The surface covered by the binder was a stretch of β-strands and adjoining loops on a glyoxalase from Paracoccus, with hydrophobic side chains set among polar and charged ones.

Target sequence: MPLRLDHLHIYATDPEASAAGYLQLGARRVREVTTANGLRIVLDLAGLSLFVEQSPDGSTGIDHLAMASDDLDSDLAAVTAEGGSIIIGPREAGPGLRIAFVELADGQRAEVLQRGIV

The starting design was a helical minibinder of 84 residues: MSERERLERFAEEVRRELRKVPDPKVRRNILKALIQALEEDDFESLFSGGSPALFDVAFIVVEYREFGFKEEMIRLLEEILAEQ

Backbone model:
Amino acid sequence: MPLRLDHLHIYATDPEASAAGYLQLGARRVREVTTANGLRIVLDLAGLSLFVEQSPDGSTGIDHLAMASDDLDSDLAAVTAEGGSIIIGPREAGPGLRIAFVELADGQRAEVLQRGIV
Amino acid sequence: MSERERLERFAEEVRRELRKVPDPKVRRNILKALIQALEEDDFESLFSGGSPALFDVAFIVVEYREFGFKEEMIRLLEEILAEQ
Repeated sequence: MPLRLDHLHIYATDPEASAAGYLQLGARRVREVTTANGLRIVLDLAGLSLFVEQSPDGSTGIDHLAMASDDLDSDLAAVTAEGGSIIIGPREAGPGLRIAFVELADGQRAEVLQRGIV
Repeated sequence: MSERERLERFAEEVRRELRKVPDPKVRRNILKALIQALEEDDFESLFSGGSPALFDVAFIVVEYREFGFKEEMIRLLEEILAEQ
């Protein structure tokens, strides 16, 4: 099965201000989560999940796309075969969840996750 | 291993990993994130940001939660948070 878009991860120096901007574009506020960086606001923009999170280092903007996989090992192998690299993982990350972070051949970061693993 | 021994080891492992995190604000945020994850039964949120420091300590919480001591684990995390 092909990869599916799961969410879009955004860093902001002021997550509340950034989220307010997305609300003007029609996003809805879904929930708030505390992370190592501080506040993450989860938004829904026309069915797309946006994670607007306190920047860890002052960087702002889209940090990565997160893609859902049905076969994480195969999808990671395809990334490395095309010149990308694995930055983090693959690692079991709680009940039924495996995750990895990759750098694509052009340097862009992506998260790839697989749910439903027993 | 007794409940007491497991909880003591849990707290020890969490403290050990937090000592690797030099910024006290980050340590406090990590602890709050772990408490929220236990309270809401939402561990996926701990791993979506790609933070290696959070991964290491989050993994400890996921492992020990399998023993069924959630309320006691939360109390210990709150105690550690007060120490930061």

All structures were computed rather than measured, so every effect on binding is a prediction. A script made each variant from the baseline, the best design up to that point. Edits always refer to binder residues.

## Variant S45E

The interaction made by the S45E variant was predicted to lose much of the baseline's strength. In helix 3, S45 had rested against target V33 and made a backbone hydrogen bond to target R40. The variant could not be placed reliably, possibly because glutamate was too large for the site, and was discarded.

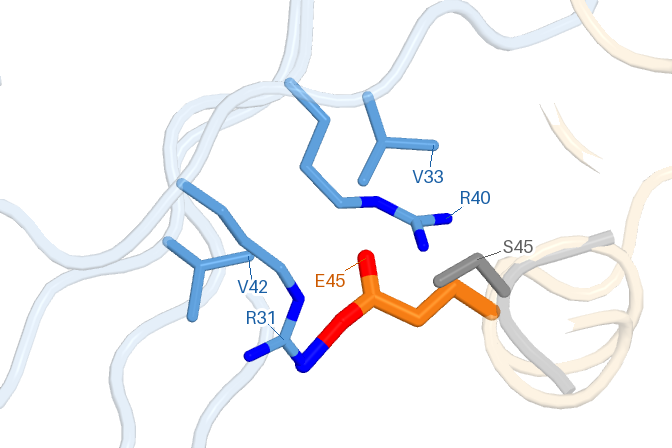
S45E near target R31, V33 and R40, with the old side chain gray, the new one orange and target residues blue. Throughout, dashed lines are the polar contacts of just the one model drawn; the text follows the consensus of the predictions, so the two can differ.

## Variant Q36D

In the model, Q36D left the binder far worse at binding. Q36, in helix 2, had hydrogen-bonded to target T34 and to the backbone of target E32 and T34. Aspartate lost the backbone bonds, probably because it is shorter and lacks an amide donor. The salt bridge from binder E40 to target R31 also disappeared, and glutamine was kept.

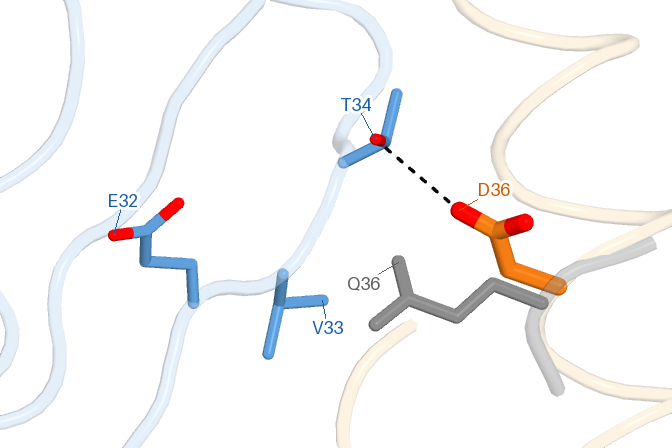
Q36D beside target E32, V33 and T34.

## Variant E44Y

For E44Y, the prediction was weaker binding. E44, in helix 3, had touched target L97 and paired with R115, despite the like charge of target D6 nearby. Tyrosine reached target H7, F51, L97, I99 and L113 and hydrogen-bonded to E111. This wider packing apparently did not repay the loss of the salt bridge and of a bond from binder Q36 to target T34, so the baseline stood.

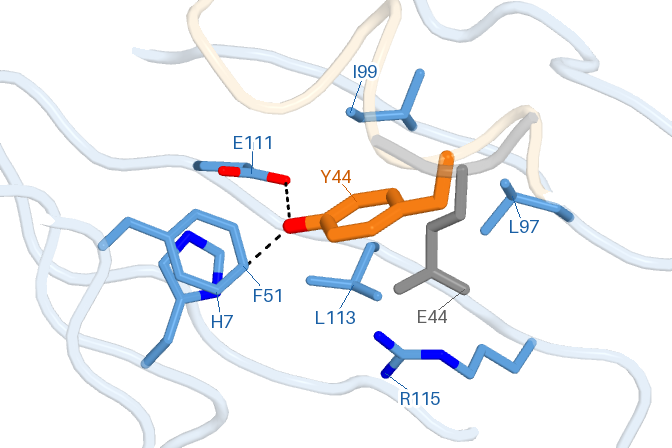
E44Y among target H7, F51, L97, E111 and R115.

## Variant N29Q/F47I/F59E

The modelled interaction of N29Q/F47I/F59E fell far below the baseline's. N29 had hydrogen-bonded to the backbone of target A36, while F47 and F59 had lain against target A93 and R91, respectively. No dependable complex emerged, and the edits were dropped without any one being singled out.

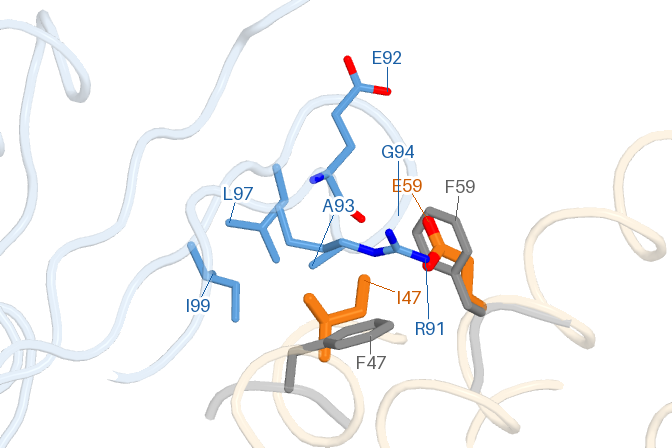
F47I and F59E near target R91, A93 and I99, with the variant laid onto the earlier design's pose.

## Variant E44L

E44L appeared in the model to make a poorer binder and was not kept. Leucine contacted target L97 and L113 but could not pair with R115, and binder A33 and Q36 each lost a contact with target T34. Again, packing seemed an inadequate substitute for charge.

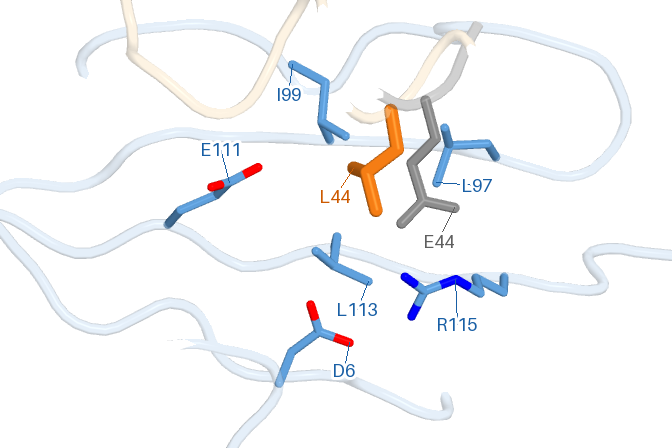
E44L with target L97, L113 and R115.

## Variant F47V

The computed verdict on F47V was far weaker binding. The ring of F47 had extended from helix 3 to target A93, whereas valine gave no trustworthy binding geometry. A short, β-branched residue may have been unable to span that gap, and phenylalanine stayed.

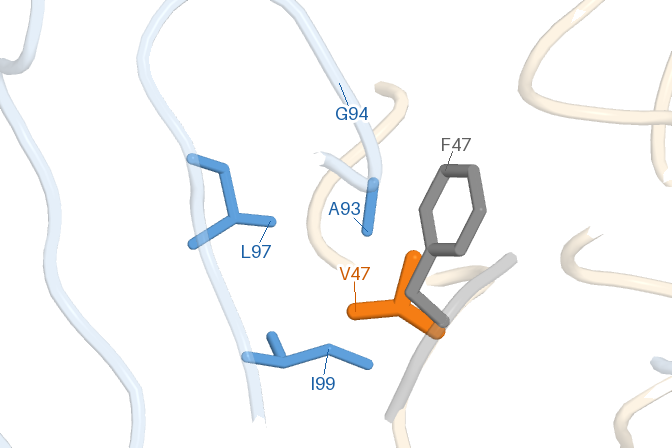
F47V facing target A93, L97 and I99.

## Variant E44Q

The E44Q interaction lost predicted strength against the baseline and was set aside. Glutamine still touched target L97 and hydrogen-bonded to D6 and R115, but binder A33 and Q36 again lost contacts with target T34. Because glutamine nearly matches glutamate in shape, the result suggested that the charge itself mattered.

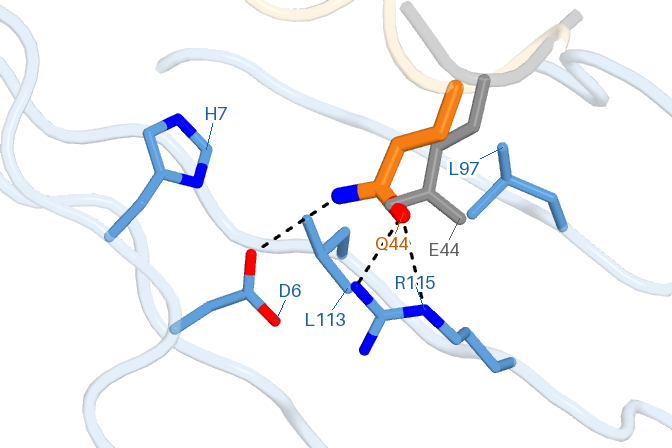
E44Q near target D6, L97 and R115.

## Variant A33L/F47A/F59W

As modelled, A33L/F47A/F59W bound much less well and was discarded. A33 had fitted against target T34 and T35, and the phenylalanines against target A93 and R91, but the variant had no reliable placement. Shortening F47 was a plausible cause given F47V, although the other edits could have contributed.

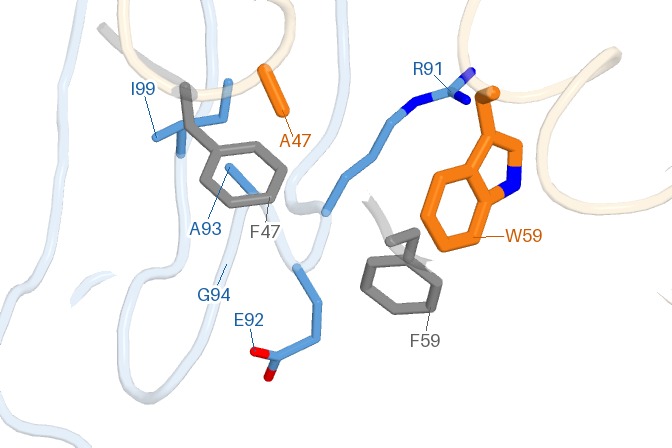
F47A and F59W beside target R91, E92 and A93.

## Variant Q36V

For Q36V, the prediction was a large loss of binding. Valine cannot make glutamine's side-chain hydrogen bonds to target E32 and T34, which may explain why no convincing complex was found. The baseline was unchanged.

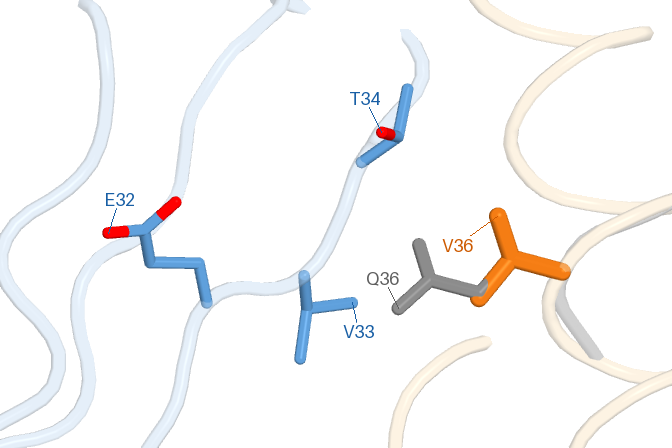
Q36V beside target E32, V33 and T34, with the variant superimposed on the earlier design's pose.

## Variant R65H

The R65H interaction kept about the baseline's predicted strength. R65, in helix 4, had only grazed target P95, and histidine made no lasting contact, although binder K32 gained one with target T34. The position seemed peripheral, and the edit was not adopted.

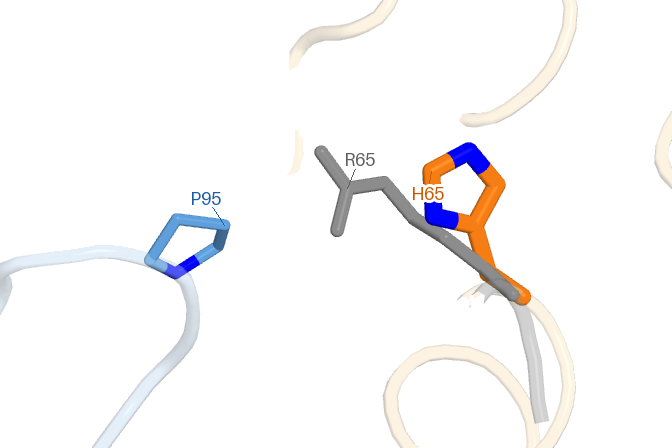
R65H near target P95.

## Variant E40N/L54D/F59W

In the model, E40N/L54D/F59W left the binder worse at binding. N40 gave up the salt bridge to target R31, D54 kept little of leucine's contact with target A36, and W59 met target E92 instead of R91. Binder Q36 also lost hydrogen bonds. The effects could not be separated, and none of the edits was retained.

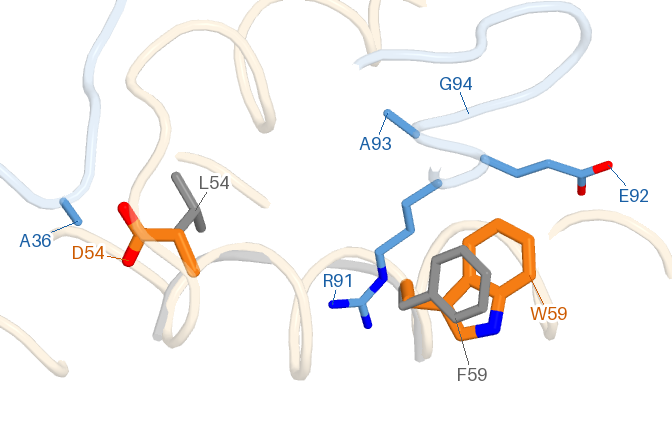
F59W and L54D with target A36, R91 and E92.

## Variant A33Q/G49V/F59Y

The computed verdict on A33Q/G49V/F59Y was much weaker binding, and the baseline stood. G49, in a loop, had made a backbone hydrogen bond to target Y11, while A33 and F59 had supplied packing. Valine might have strained that loop, but the variant's placement was too uncertain to implicate any one edit.

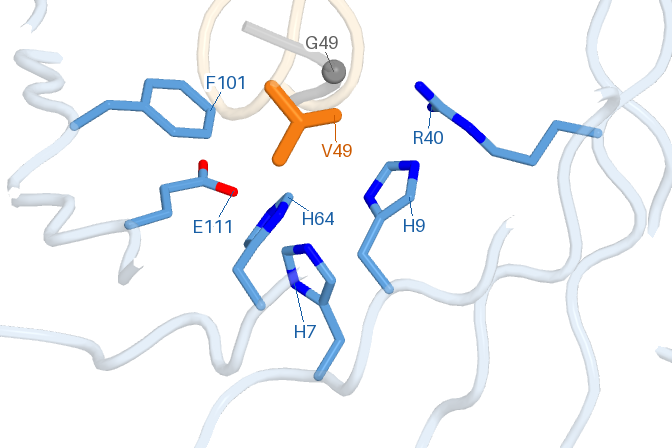
G49V near target H9, H64 and F101, with the variant overlaid on the earlier design's pose.

## Variant S48H

The S48H interaction gained predicted strength over the baseline. Serine, in helix 3, had touched target F51 and hydrogen-bonded to R40. Histidine lost that bond but kept the F51 contact and a backbone bond to target H9, while reaching target H7 and hydrogen-bonding to E111. Its polar ring probably suited this partly aromatic, partly charged site. Binder D56 also gained a salt bridge to target R91, and the variant became the baseline.

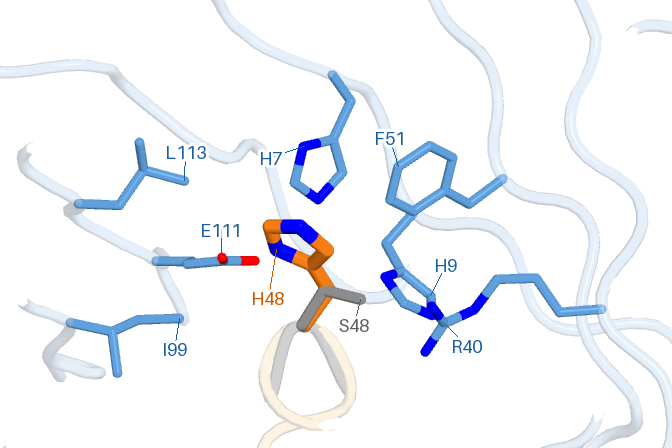
S48H among target H7, H9, R40, F51 and E111.

## Variant D56N

D56N appeared in the model to leave binding no better or worse. Asparagine lost the new salt bridge from helix 4 to target R91, suggesting that this pair contributed little. Aspartate remained.

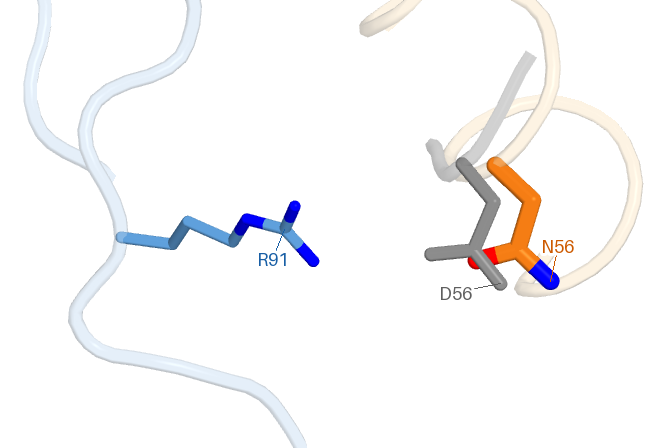
D56N beside target R91.

## Variant F47L

For F47L, the prediction was weaker binding, and phenylalanine was kept. Both residues touched target A93 and I99, so the contacts did not explain the loss. The larger, flat ring may simply have fitted better.

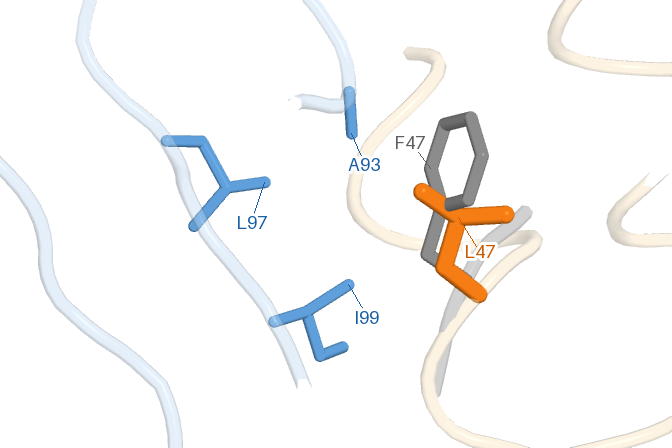
F47L with target A93, L97 and I99.

## Variant D23S/A58G/F59L

The modelled interaction of D23S/A58G/F59L was stronger than the baseline's. F59 had by then only brushed target R91 and E92, whereas leucine settled against A93, and binder F55 gained contact with target R91. Positions 23 and 58 had no persistent target contact before or after. Better packing along helix 4 was a plausible explanation, but no edit was tested alone. All three entered the baseline.

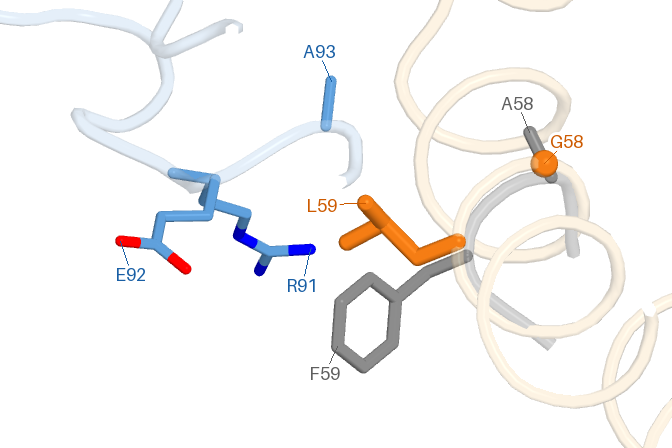
F59L and A58G near target R91, E92 and A93.

## Variant K25A/Q36E/V62E

As modelled, K25A/Q36E/V62E made a far poorer binder and was discarded. E36 still bonded to target T34 but lost the E32 backbone, consistent with a need for glutamine's donor group. E62 only skimmed target G94, where valine had packed, and binder F55 lost target I99. Position 25 had no stable contact either way, and the loss could not be assigned to one edit.

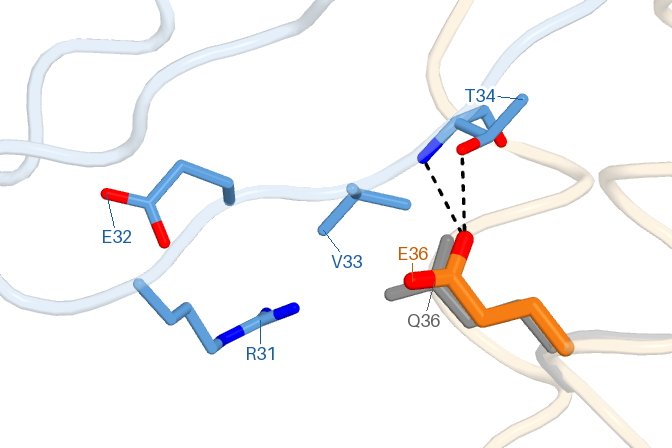
Q36E alongside target E32, V33 and T34.

## Variant V26T/P52K/D56E

The computed verdict on V26T/P52K/D56E was no appreciable difference. T26, like valine, scarcely reached target A36, K52 loosened proline's contact with target I88, and E56 preserved the salt bridge to target R91. The combination seemed tolerated but was not carried forward.

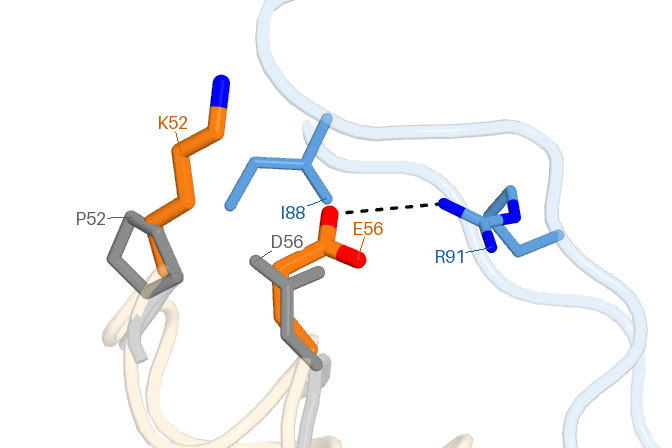
D56E and P52K with target I88 and R91.

## Variant E44I

The E44I interaction was predicted to be far weaker than the baseline's, and glutamate stayed. Isoleucine kept the contact with target L97 but, like every replacement here, lost the R115 salt bridge. The contacts did not explain why this loss was larger.

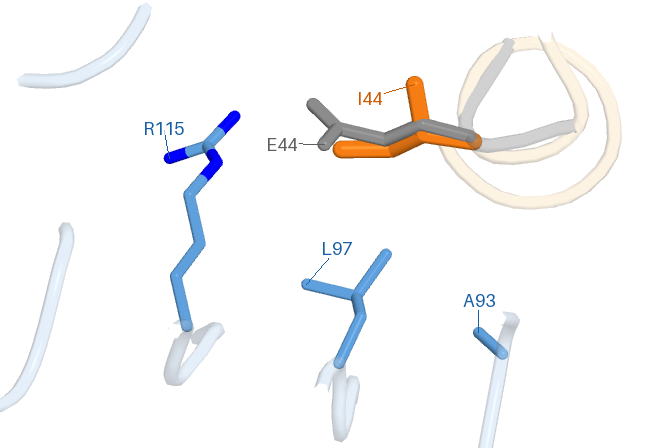
E44I near target A93, L97 and R115.

## The resulting interface

The best design carried D23S/S48H/A58G/F59L and was predicted to bind far better than the starting design, with a confidently modelled interface.

Final sequence: MSERERLERFAEEVRRELRKVPSPKVRRNILKALIQALEEDDFESLFHGGSPALFDVGLIVVEYREFGFKEEMIRLLEEILAEQ

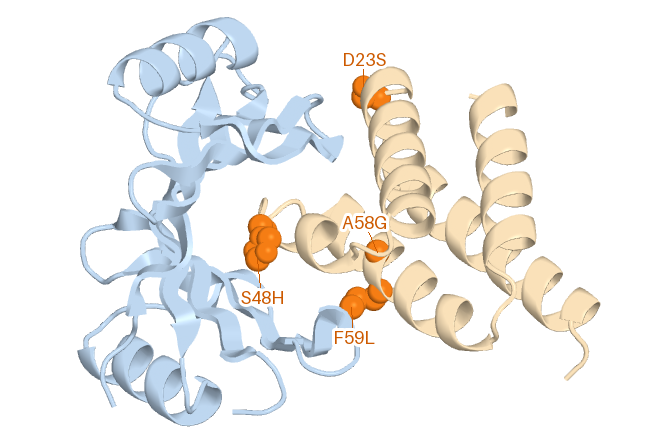
The final complex, with the target pale blue, the binder pale orange and side chains that differ from the start as orange spheres.

The predictions favored a binder with glutamine at 36 to hydrogen-bond along the target strand at E32 and T34, and glutamate at 44 to pair with target R115. They also favored phenylalanine at 47 against target A93 and I99, and histidine at 48 to engage target H7, F51 and E111. Small serine was preferred to glutamate at 45. Support for A33, G49, L59 and V62 in the binder came only from combined edits, while positions 56 and 65 tolerated the changes tried. The changes to avoid, by these predictions, were removing the amide at 36, trading the charge at 44 for packing or neutral hydrogen bonds, placing a long acidic residue at 45, and replacing the ring at 47 with a smaller aliphatic side chain.